Q: The most distinctive residue at this site is a tryptophan, the only one among the target residues there. It sits on a strand, with greasy residues and backbone to pair with nearby. The target is a luciferase-like monooxygenase from Streptosporangium, and the binder is a 63-residue minibinder. What are the starting sequences?
Target: MAEVRIGYLLPTRDQVVRGDDDLSRLIEQARHAEALGFDSVWAGDSPLTRPRADPLLLLSAVAVADPRLTLGTAMLLPTLRHPILVAHQLATLDRLTGGRLIVGMGAGFPTAGTEAQFDAIGVPFRSRFSRLEESIEAMRRLWNGKDVSFTGRHFDFRGVTLAPAPTRPEGPPI
Starting binder: MKYKEIDLDLSKKDTWEKDLKKIKEQAKEHIDDLVEIYDEEKKKNKNFIFLKVGGFIFQKEDN

The two are predicted to dock like this:
């Protein structure tokens, strides 16, 4: 028998639009969603022209406030960050959740706002899909190894060991 | 693609912004359609993990 799960997507953009700087209200909504029987809580990663709270930092606060919810990103844009840093952050969050993290990843929609975001951080927008694929490969190696070296089209690094390790050697589900 | 964003007319704009109970009711109201869409996407990609539907995320346990 198939089991269906419904997750609540935290309204991080709507909070900014309303001018509400009190991020604790999002955490309260997550706890309320759990009390109403939602199975999970999720946060999006912006295009910067429609900014919102950082999903990883927000979800880490939710993880502490509610130890039962499954937490997820929908969607994290890992190419806005270096894959070593993303892998480190995700492993840390995975540990904070005790392995209840699901990472939805995207390359970004082709909008002027998204392109401006990539431009602002110095990452070529047109490379976003190949960078995403390579980022995921690099992160899986970093999670499952020590003294990891990687040579790819976009990233090149030597002898990196991350701590903490994720709860599973393959990392959180992507 | 491990996820799909769908724009079904499952809820009015106001429902997504403020009312957790309305979001949950709308998800339950359309559950059969969501299962069908999920199963179709799973056939295309065995690593498919969720549907993003406005104010909520839909998942189905894999067989």
């Amino acid at each position: 028998m198939a089991e269906v799960r419904i997750g609540y997507l935290l309204p991080t953009r709507d909070q900014v639009v309303r001018g509400d700087d009190d991020l604790s209200r999002l955490i309260e909504q997550a706890r309320h969603a759990e009390a109403l029987g939602f199975d999970s809580v999720w946060a999006g990663d912006s295009p910067l022209t429609r900014p919102r709270a950082d999903p990883l930092l927000l979800l880490s606060a939710v993880a502490v406030a509610d130890p039962r919810l499954t937490l997820g990103t929908a969607m994290l844009l890992p190419t806005l960050r270096h894959p070593i840093l993303v892998a480190h952050q995700l492993a840390t969050l995975d540990r904070l959740t005790g392995g209840r993290l699901i990472v939805g990843m995207g390359a970004g929609f082709p909008t002027a706002g998204t392109e401006a975001q990539f431009d602002a951080i110095g990452v070529p927008f047109r490379s976003r899909f190949s960078r995403l694929e390579e980022s995921i490969e690099a992160m899986r190696r970093l999670w499952n190894g020590k003294d990891v070296s990687f040579t790819g089209r976009h990233f090149d690094f030597r002898g990196v060991t991350l701590a903490p390790a994720p709860t599973r050697p393959e990392g959180p589900p992507i | 693609m491990k996820y799909k964003e769908i724009d079904l007319d499952l809820s009015k704009k106001d429902t997504w912004e403020k009312d957790l109970k309305k979001i949950k009711e709308q998800a339950k109201e359309h559950i059969d359609d969501l299962v069908e869409i999920y199963d179709e996407e799973k056939k295309k990609n065995k690593n498919f993990i969720f549907l993003k539907v406005g104010g909520f995320i839909f998942q189905k346990e894999d067989n």

A: That tryptophan is W42 of the target. In the starting model, the binder's F50, I57 and Q59 pack against it. The binder's second strand pairs backbone to backbone with target strand residues E3, R5, G7 and L9, while its helix lays L20, I23 and A27 over a greasy patch that includes I6, Y8, L36 and F38. Structures and outcomes alike are computed here: these are model predictions, and no experiment has checked them.

Q: The first candidate carries E5D, in the loop before the helix. Does shortening that acid matter?

A: E5D is predicted to be neutral, so the starting design remains the current lead. E5 only grazes the target's F109, and D5 reaches nothing steadily. With so little contact at stake, a flat result is unsurprising.

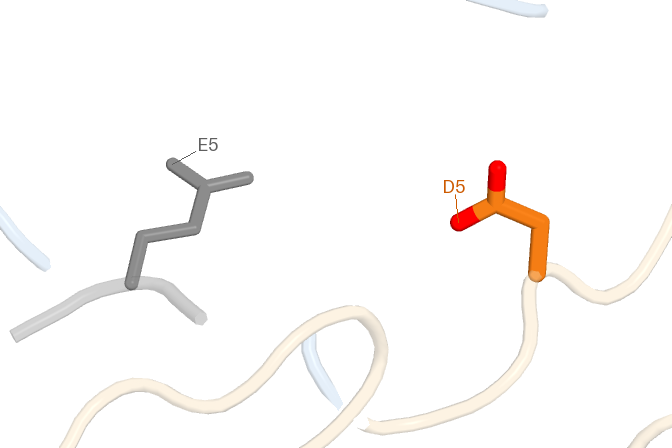
Close-up of E5D, with the old binder laid onto the new pose, the old side chain in gray and the new one in orange; target residues would be blue, but none is close enough to be drawn. These views use one predicted model apiece and draw its polar contacts as dashes; the description keeps to bonds found in a majority of the models.

Q: Next is L20H, in the middle of the helix. What happens when a greasy side chain becomes a polar ring?

A: L20H brings no predicted change, and L20 stays in the lead. L20 packs on the target's Y8, H32, A33, L36 and F38. H20 keeps all of those neighbors and adds a hydrogen bond to H32. Perhaps that bond offsets the cost of placing a more polar group there.

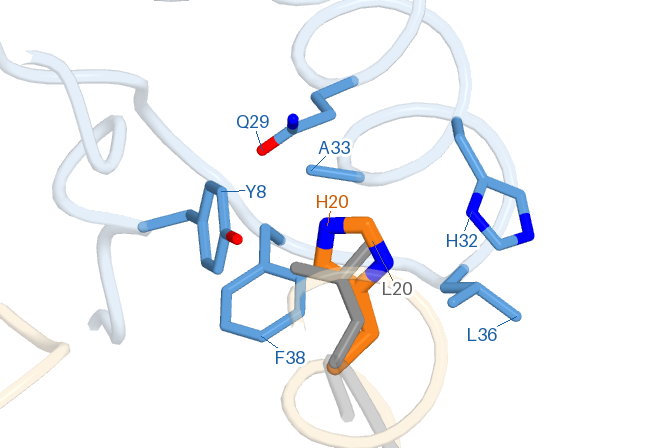
Close-up of L20H, with target residues Y8, Q29, H32, A33, L36 and F38.

Q: The next candidate is F50R/E61N: a loop aromatic becomes a charged chain, and an acid near the end of the second strand becomes its neutral relative. How does it do?

A: F50R/E61N is a predicted loss, and neither mutation is kept. In the lead, F50 packs on W42, A74, M75 and G104, while E61 pairs by backbone with E3 and sits near that residue's like charge. The model does not place the new side chains reliably, so their contacts can't be read. Charge in F50's greasy surroundings is a plausible cause, but the mutations came together and the blame can't be divided.

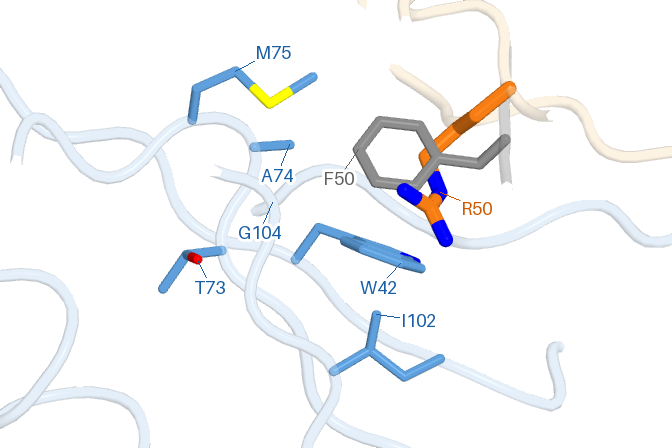
Close-up of F50R, with target residues W42, T73, A74, M75, I102 and G104.

Q: Then K24L/Q59E, one mutation on the helix and one on the second strand. What do they do together?

A: K24L/Q59E is a predicted gain, and both mutations enter the current lead. K24 bonds to the backbone of the target's L36 and packs on F38; L24 gives up that bond and packs on I6 and F38. Q59 pairs by backbone with R5 and packs on W42; E59 keeps both and adds a salt bridge to R5. Greasy contact and opposite charge both suit their new neighbors, though the pair doesn't show which matters more.

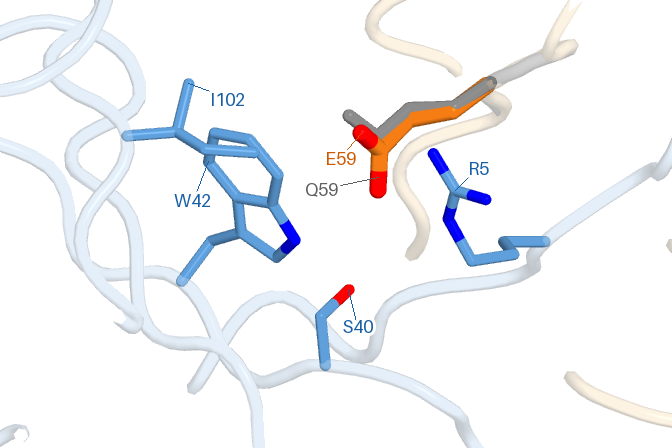
Close-up of Q59E, with target residues R5, S40, W42 and I102.

Q: Position 59 comes up again with E59F. Can an aromatic ring replace the acid?

A: E59F comes out level with the lead in the predictions, so E59 stays. F59 keeps the backbone pairing with R5 and the packing on W42. It loses the salt bridge but packs on R5 and I102 as well. Elsewhere, F58 lets go of I6, and E61 loses its packing on R5. The likely reading is a trade of charge pairing for greasy contact.

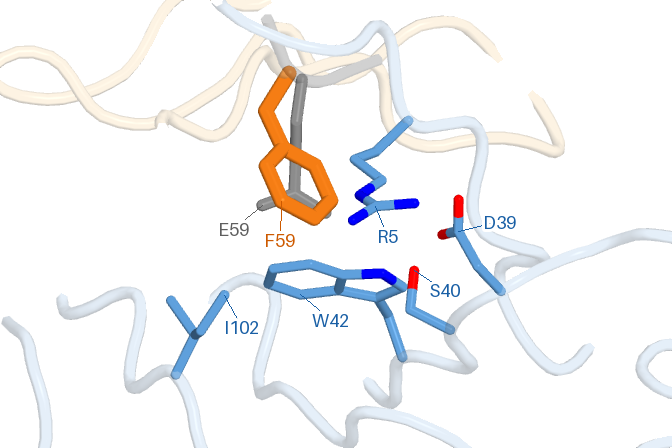
Close-up of E59F, with target residues R5, D39, S40, W42 and I102.

Q: What about K2R/K60P, with one mutation near the binder's start and one on the second strand?

A: K2R/K60P is a large predicted loss, and the lead is unchanged. K2 bonds to the backbone of the target's I174 despite the like charge of R140 nearby, and K60 packs on A2. Neither new side chain is placed dependably. Proline generally fits poorly within a strand, so K60P is a reasonable suspect, but K2R was not tried apart from it.

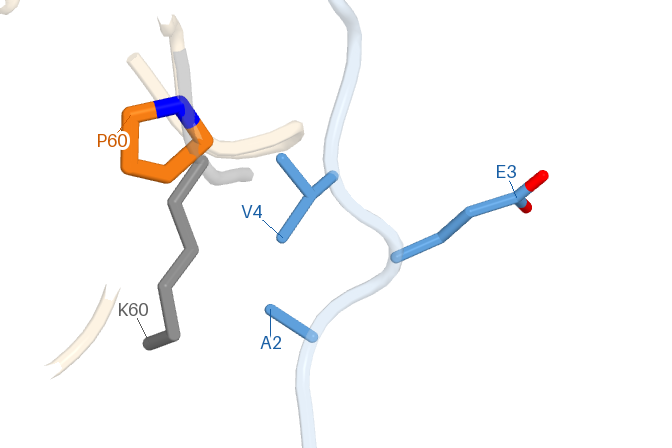
Close-up of K60P, with target residues A2, E3 and V4.

Q: I31Y lies toward the far end of the helix. Is there room for a bigger, partly polar side chain?

A: Apparently not: I31Y is predicted to lose heavily, and I31 stays. I31 packs on the target's V4 in the starting model but has no steady contact in the current lead. The pose with Y31 is too uncertain to interpret. Tyrosine's extra bulk may be the trouble, though the contacts don't establish it.

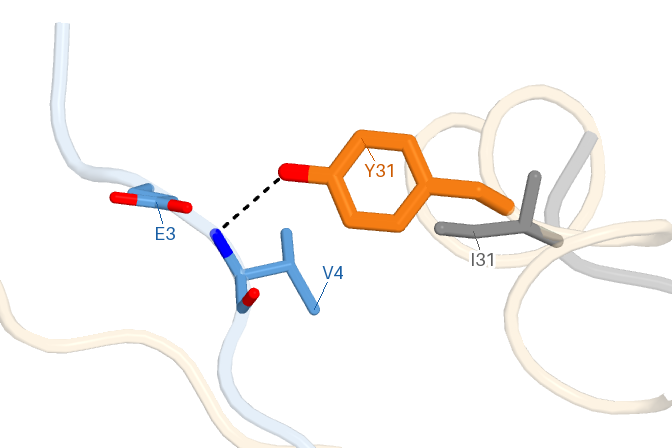
Close-up of I31Y, with target residues E3 and V4.

Q: F50Y/K52R makes gentler swaps, aromatic for aromatic and base for base. Are they gentle enough?

A: F50Y/K52R still gives a predicted loss, so F50 and K52 remain. Y50 holds W42, A74 and M75 but drops G104. K52 bonds to the backbone of A74 and packs on that residue; R52 packs on L9 instead. K2 and Y3 also lose their contacts with I174 and M75. The missing hydrogen bond may contribute, but the result belongs to the pair.

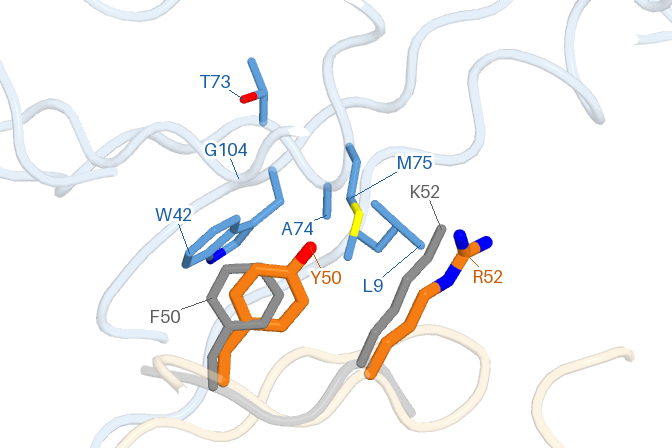
Close-up of F50Y and K52R, with target residues L9, W42, T73, A74, M75 and G104.

Q: Now I23R/L24A, neighbors on the helix. One gains a charge and the other shrinks. What follows?

A: I23R/L24A brings a large predicted loss, and the lead keeps I23 and L24. I23 packs on Y8 and F38, and L24 on I6 and F38. The altered side chains have no trustworthy placement. Putting a charge and a smaller side chain against a greasy patch probably weakens the packing, but the shares can't be separated.

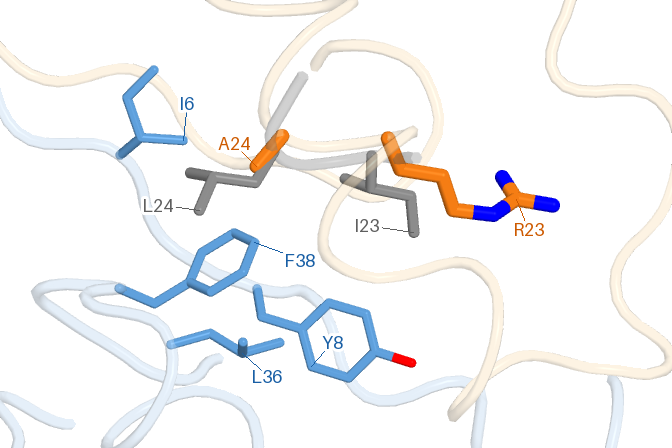
Close-up of I23R and L24A, with target residues I6, Y8, L36 and F38.

Q: I57L, in the second strand, swaps one greasy side chain for another of the same size. Is it interchangeable?

A: I57L is a large predicted loss, and I57 stays. I57 pairs by backbone with G7 and packs on G7 and W42. L57 isn't placed confidently. Since size and greasiness barely change, the side chain's shape may be what matters.

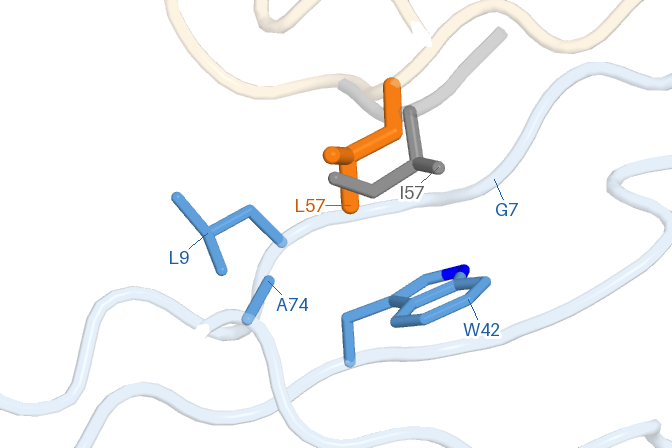
Close-up of I57L, with target residues G7, L9, W42 and A74.

Q: G55V gives a side chain to a loop glycine beside that strand. How is it received?

A: G55V also costs a great deal in the predictions, and the glycine is retained. G55 pairs by backbone with the target's L9. With V55 the model finds no reliable arrangement. The added bulk may crowd that close pairing.

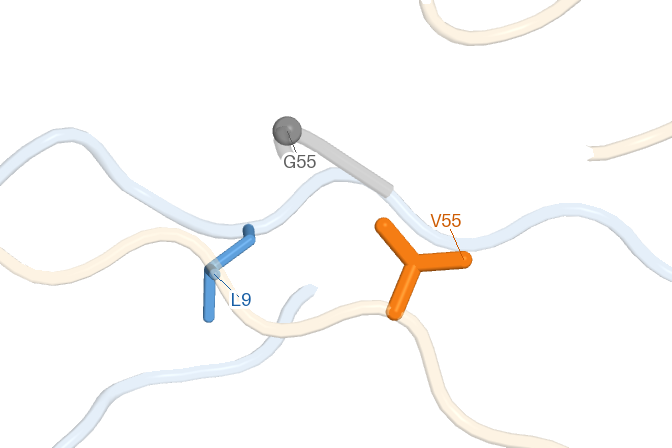
Close-up of G55V, with the variant laid onto the earlier design's pose and target residue L9.

Q: I57F offers W42 a ring at position 57. Does aromatic character help?

A: No, I57F is another large predicted loss, and I57 is kept. The same pairing with G7 and packing on G7 and W42 are at stake, and F57 has no dependable placement. Phenylalanine is larger than isoleucine, so a tight fit is a plausible explanation.

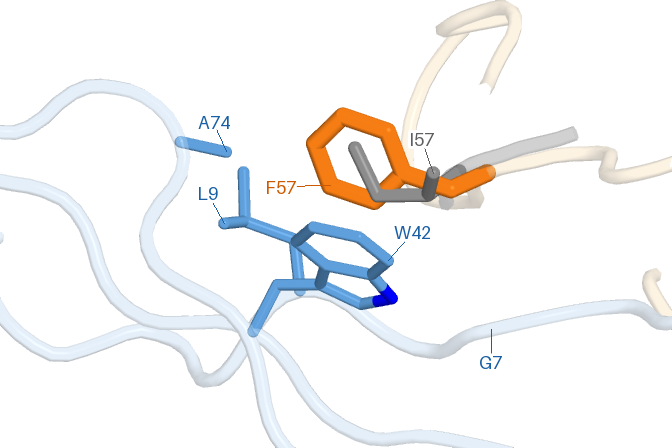
Close-up of I57F, with target residues G7, L9, W42 and A74.

Q: E17D, on the helix, shortens an acid while keeping its charge. What changes?

A: E17D earns a predicted gain and joins the current lead. E17 has no steady contact in the previous lead, whereas D17 bonds to H32 and packs on L36. Nearby, L8 now packs on P11 and its backbone bonds to R18, while D9 packs on R18. K2 and Y3 lose their contacts with I174 and M75. The new contacts near the helix may outweigh those losses.

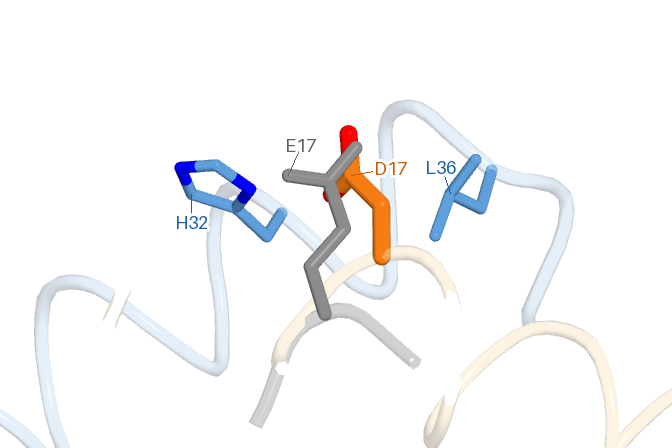
Close-up of E17D, with target residues H32 and L36.

Q: F56Y adds only a hydroxyl to a ring on the second strand. Does it register?

A: It does: F56Y is a predicted gain, and Y56 is carried forward. Both F56 and Y56 pack on the target's I6, with no new contact listed, so the contacts don't explain the improvement.

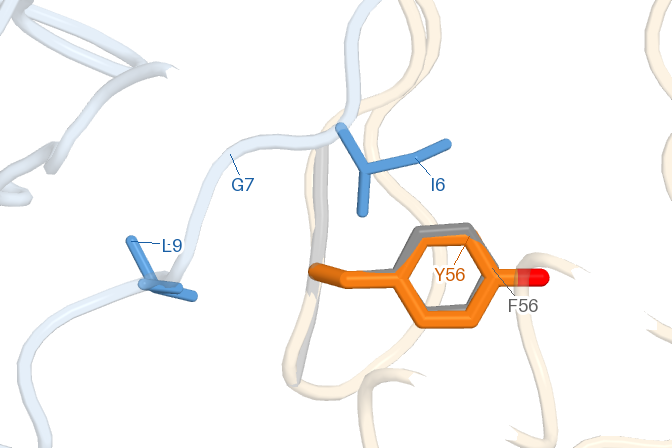
Close-up of F56Y, with target residues I6, G7 and L9.

Q: E61K reverses a charge near the end of that strand, where the target offers both E3 and R5. Which neighbor wins?

A: Neither, it seems: E61K is predicted to perform about the same, and E61 stays. E61 has a salt bridge with R5 and a like charge near E3. K61 keeps the backbone pairing with E3 but now sits near the like charge of R5. Relief at one neighbor may cancel the cost at the other.

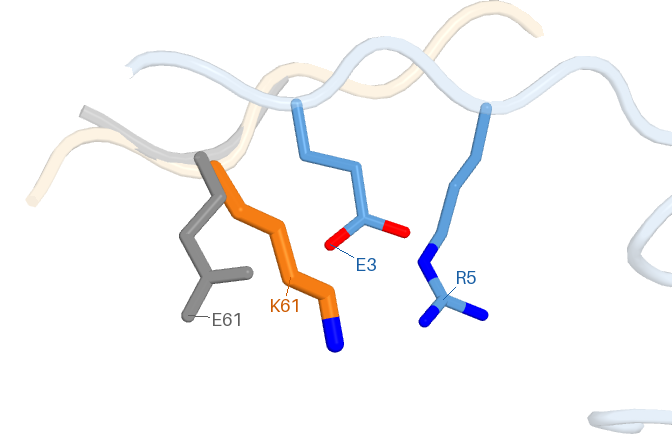
Close-up of E61K, with target residues E3 and R5.

Q: I57L returns, this time on the updated lead. Does the new background alter the answer?

A: The large predicted loss recurs, and I57 remains. Here L57 has no steady target contact, so the pairing with G7 and the packing on W42 are gone. L8 shifts from P11 to Y8 and loses its backbone bond to R18, while I49 leaves I174. Side-chain shape is again the likely issue.

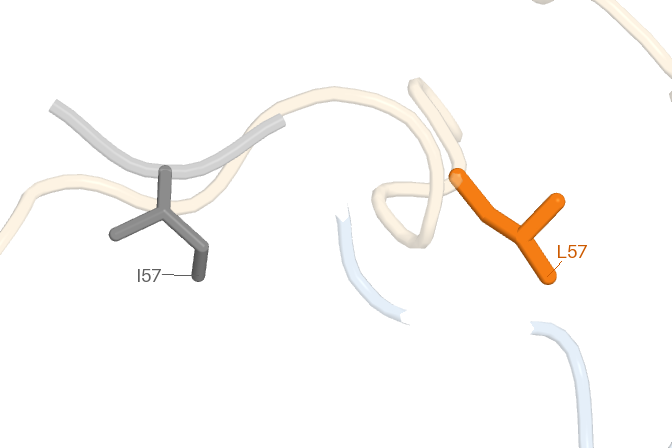
Close-up of I57L, with the old binder laid onto the new pose and no target residue close enough to be drawn.

Q: L10H sits in the loop leading into the helix. Can a polar ring stand in for leucine there?

A: L10H is predicted to be far worse, and L10 stays. L10 packs on P11, R25, L26 and Q29; H10 keeps only P11, and L8 loses its own packing on P11. A more polar side chain probably suits this greasy contact less well.

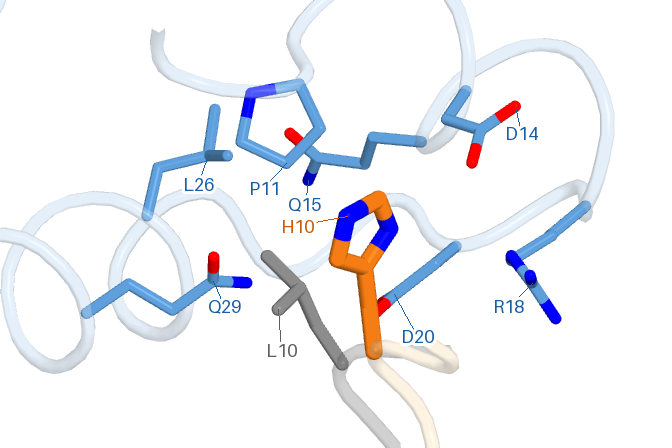
Close-up of L10H, with target residues P11, D14, Q15, R18, D20, L26 and Q29.

Q: So which design finishes as the overall best, and what does it carry?

A: The best is the lead with K24L, Q59E, E17D and F56Y, predicted to be far better than the start. Its interface is modelled with confidence. In this final model E61, rather than E59, has the salt bridge with R5.
Final binder: MKYKEIDLDLSKKDTWDKDLKKILEQAKEHIDDLVEIYDEEKKKNKNFIFLKVGGYIFEKEDN

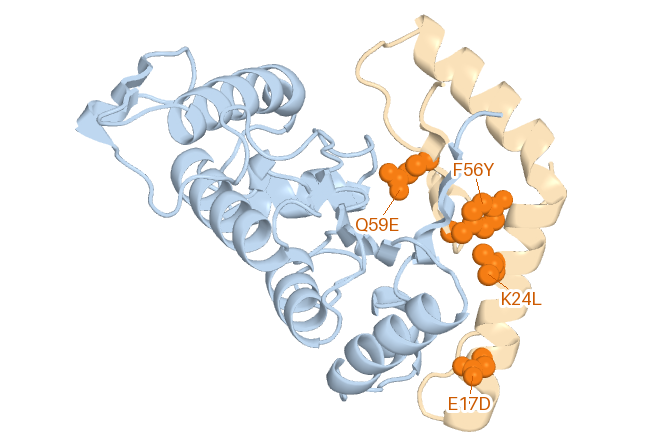
The whole final complex, with the target in pale blue, the binder in pale orange and the side chains that differ from the start as orange spheres.

Q: What does this target want from a binder?

A: The predictions favor a second strand that pairs cleanly with the target's edge from E3 to L9. Keep G55 free of a side chain and keep isoleucine at 57, since leucine and phenylalanine both fail there. Position 59 is more forgiving: acid and phenylalanine score alike beside R5 and W42. Position 61 tolerates either charge, and tyrosine is favored at 56 for reasons the contacts leave open.

On the helix, greasy side chains at 20, 23 and 24 suit Y8, L36, F38 and I6, although histidine is tolerated at 20. The benefit of L24 was seen only alongside Q59E. A short acid at 17 suits H32, leucine at 10 suits the P11 and L26 region, and tyrosine at 31 is best avoided.

Around W42 and M75, F50 looks worth keeping, as does K52 for its bond to A74's backbone. Be wary of charge at 50, charge at 23 and proline at 60, but hold those warnings loosely, because each was tried only in company.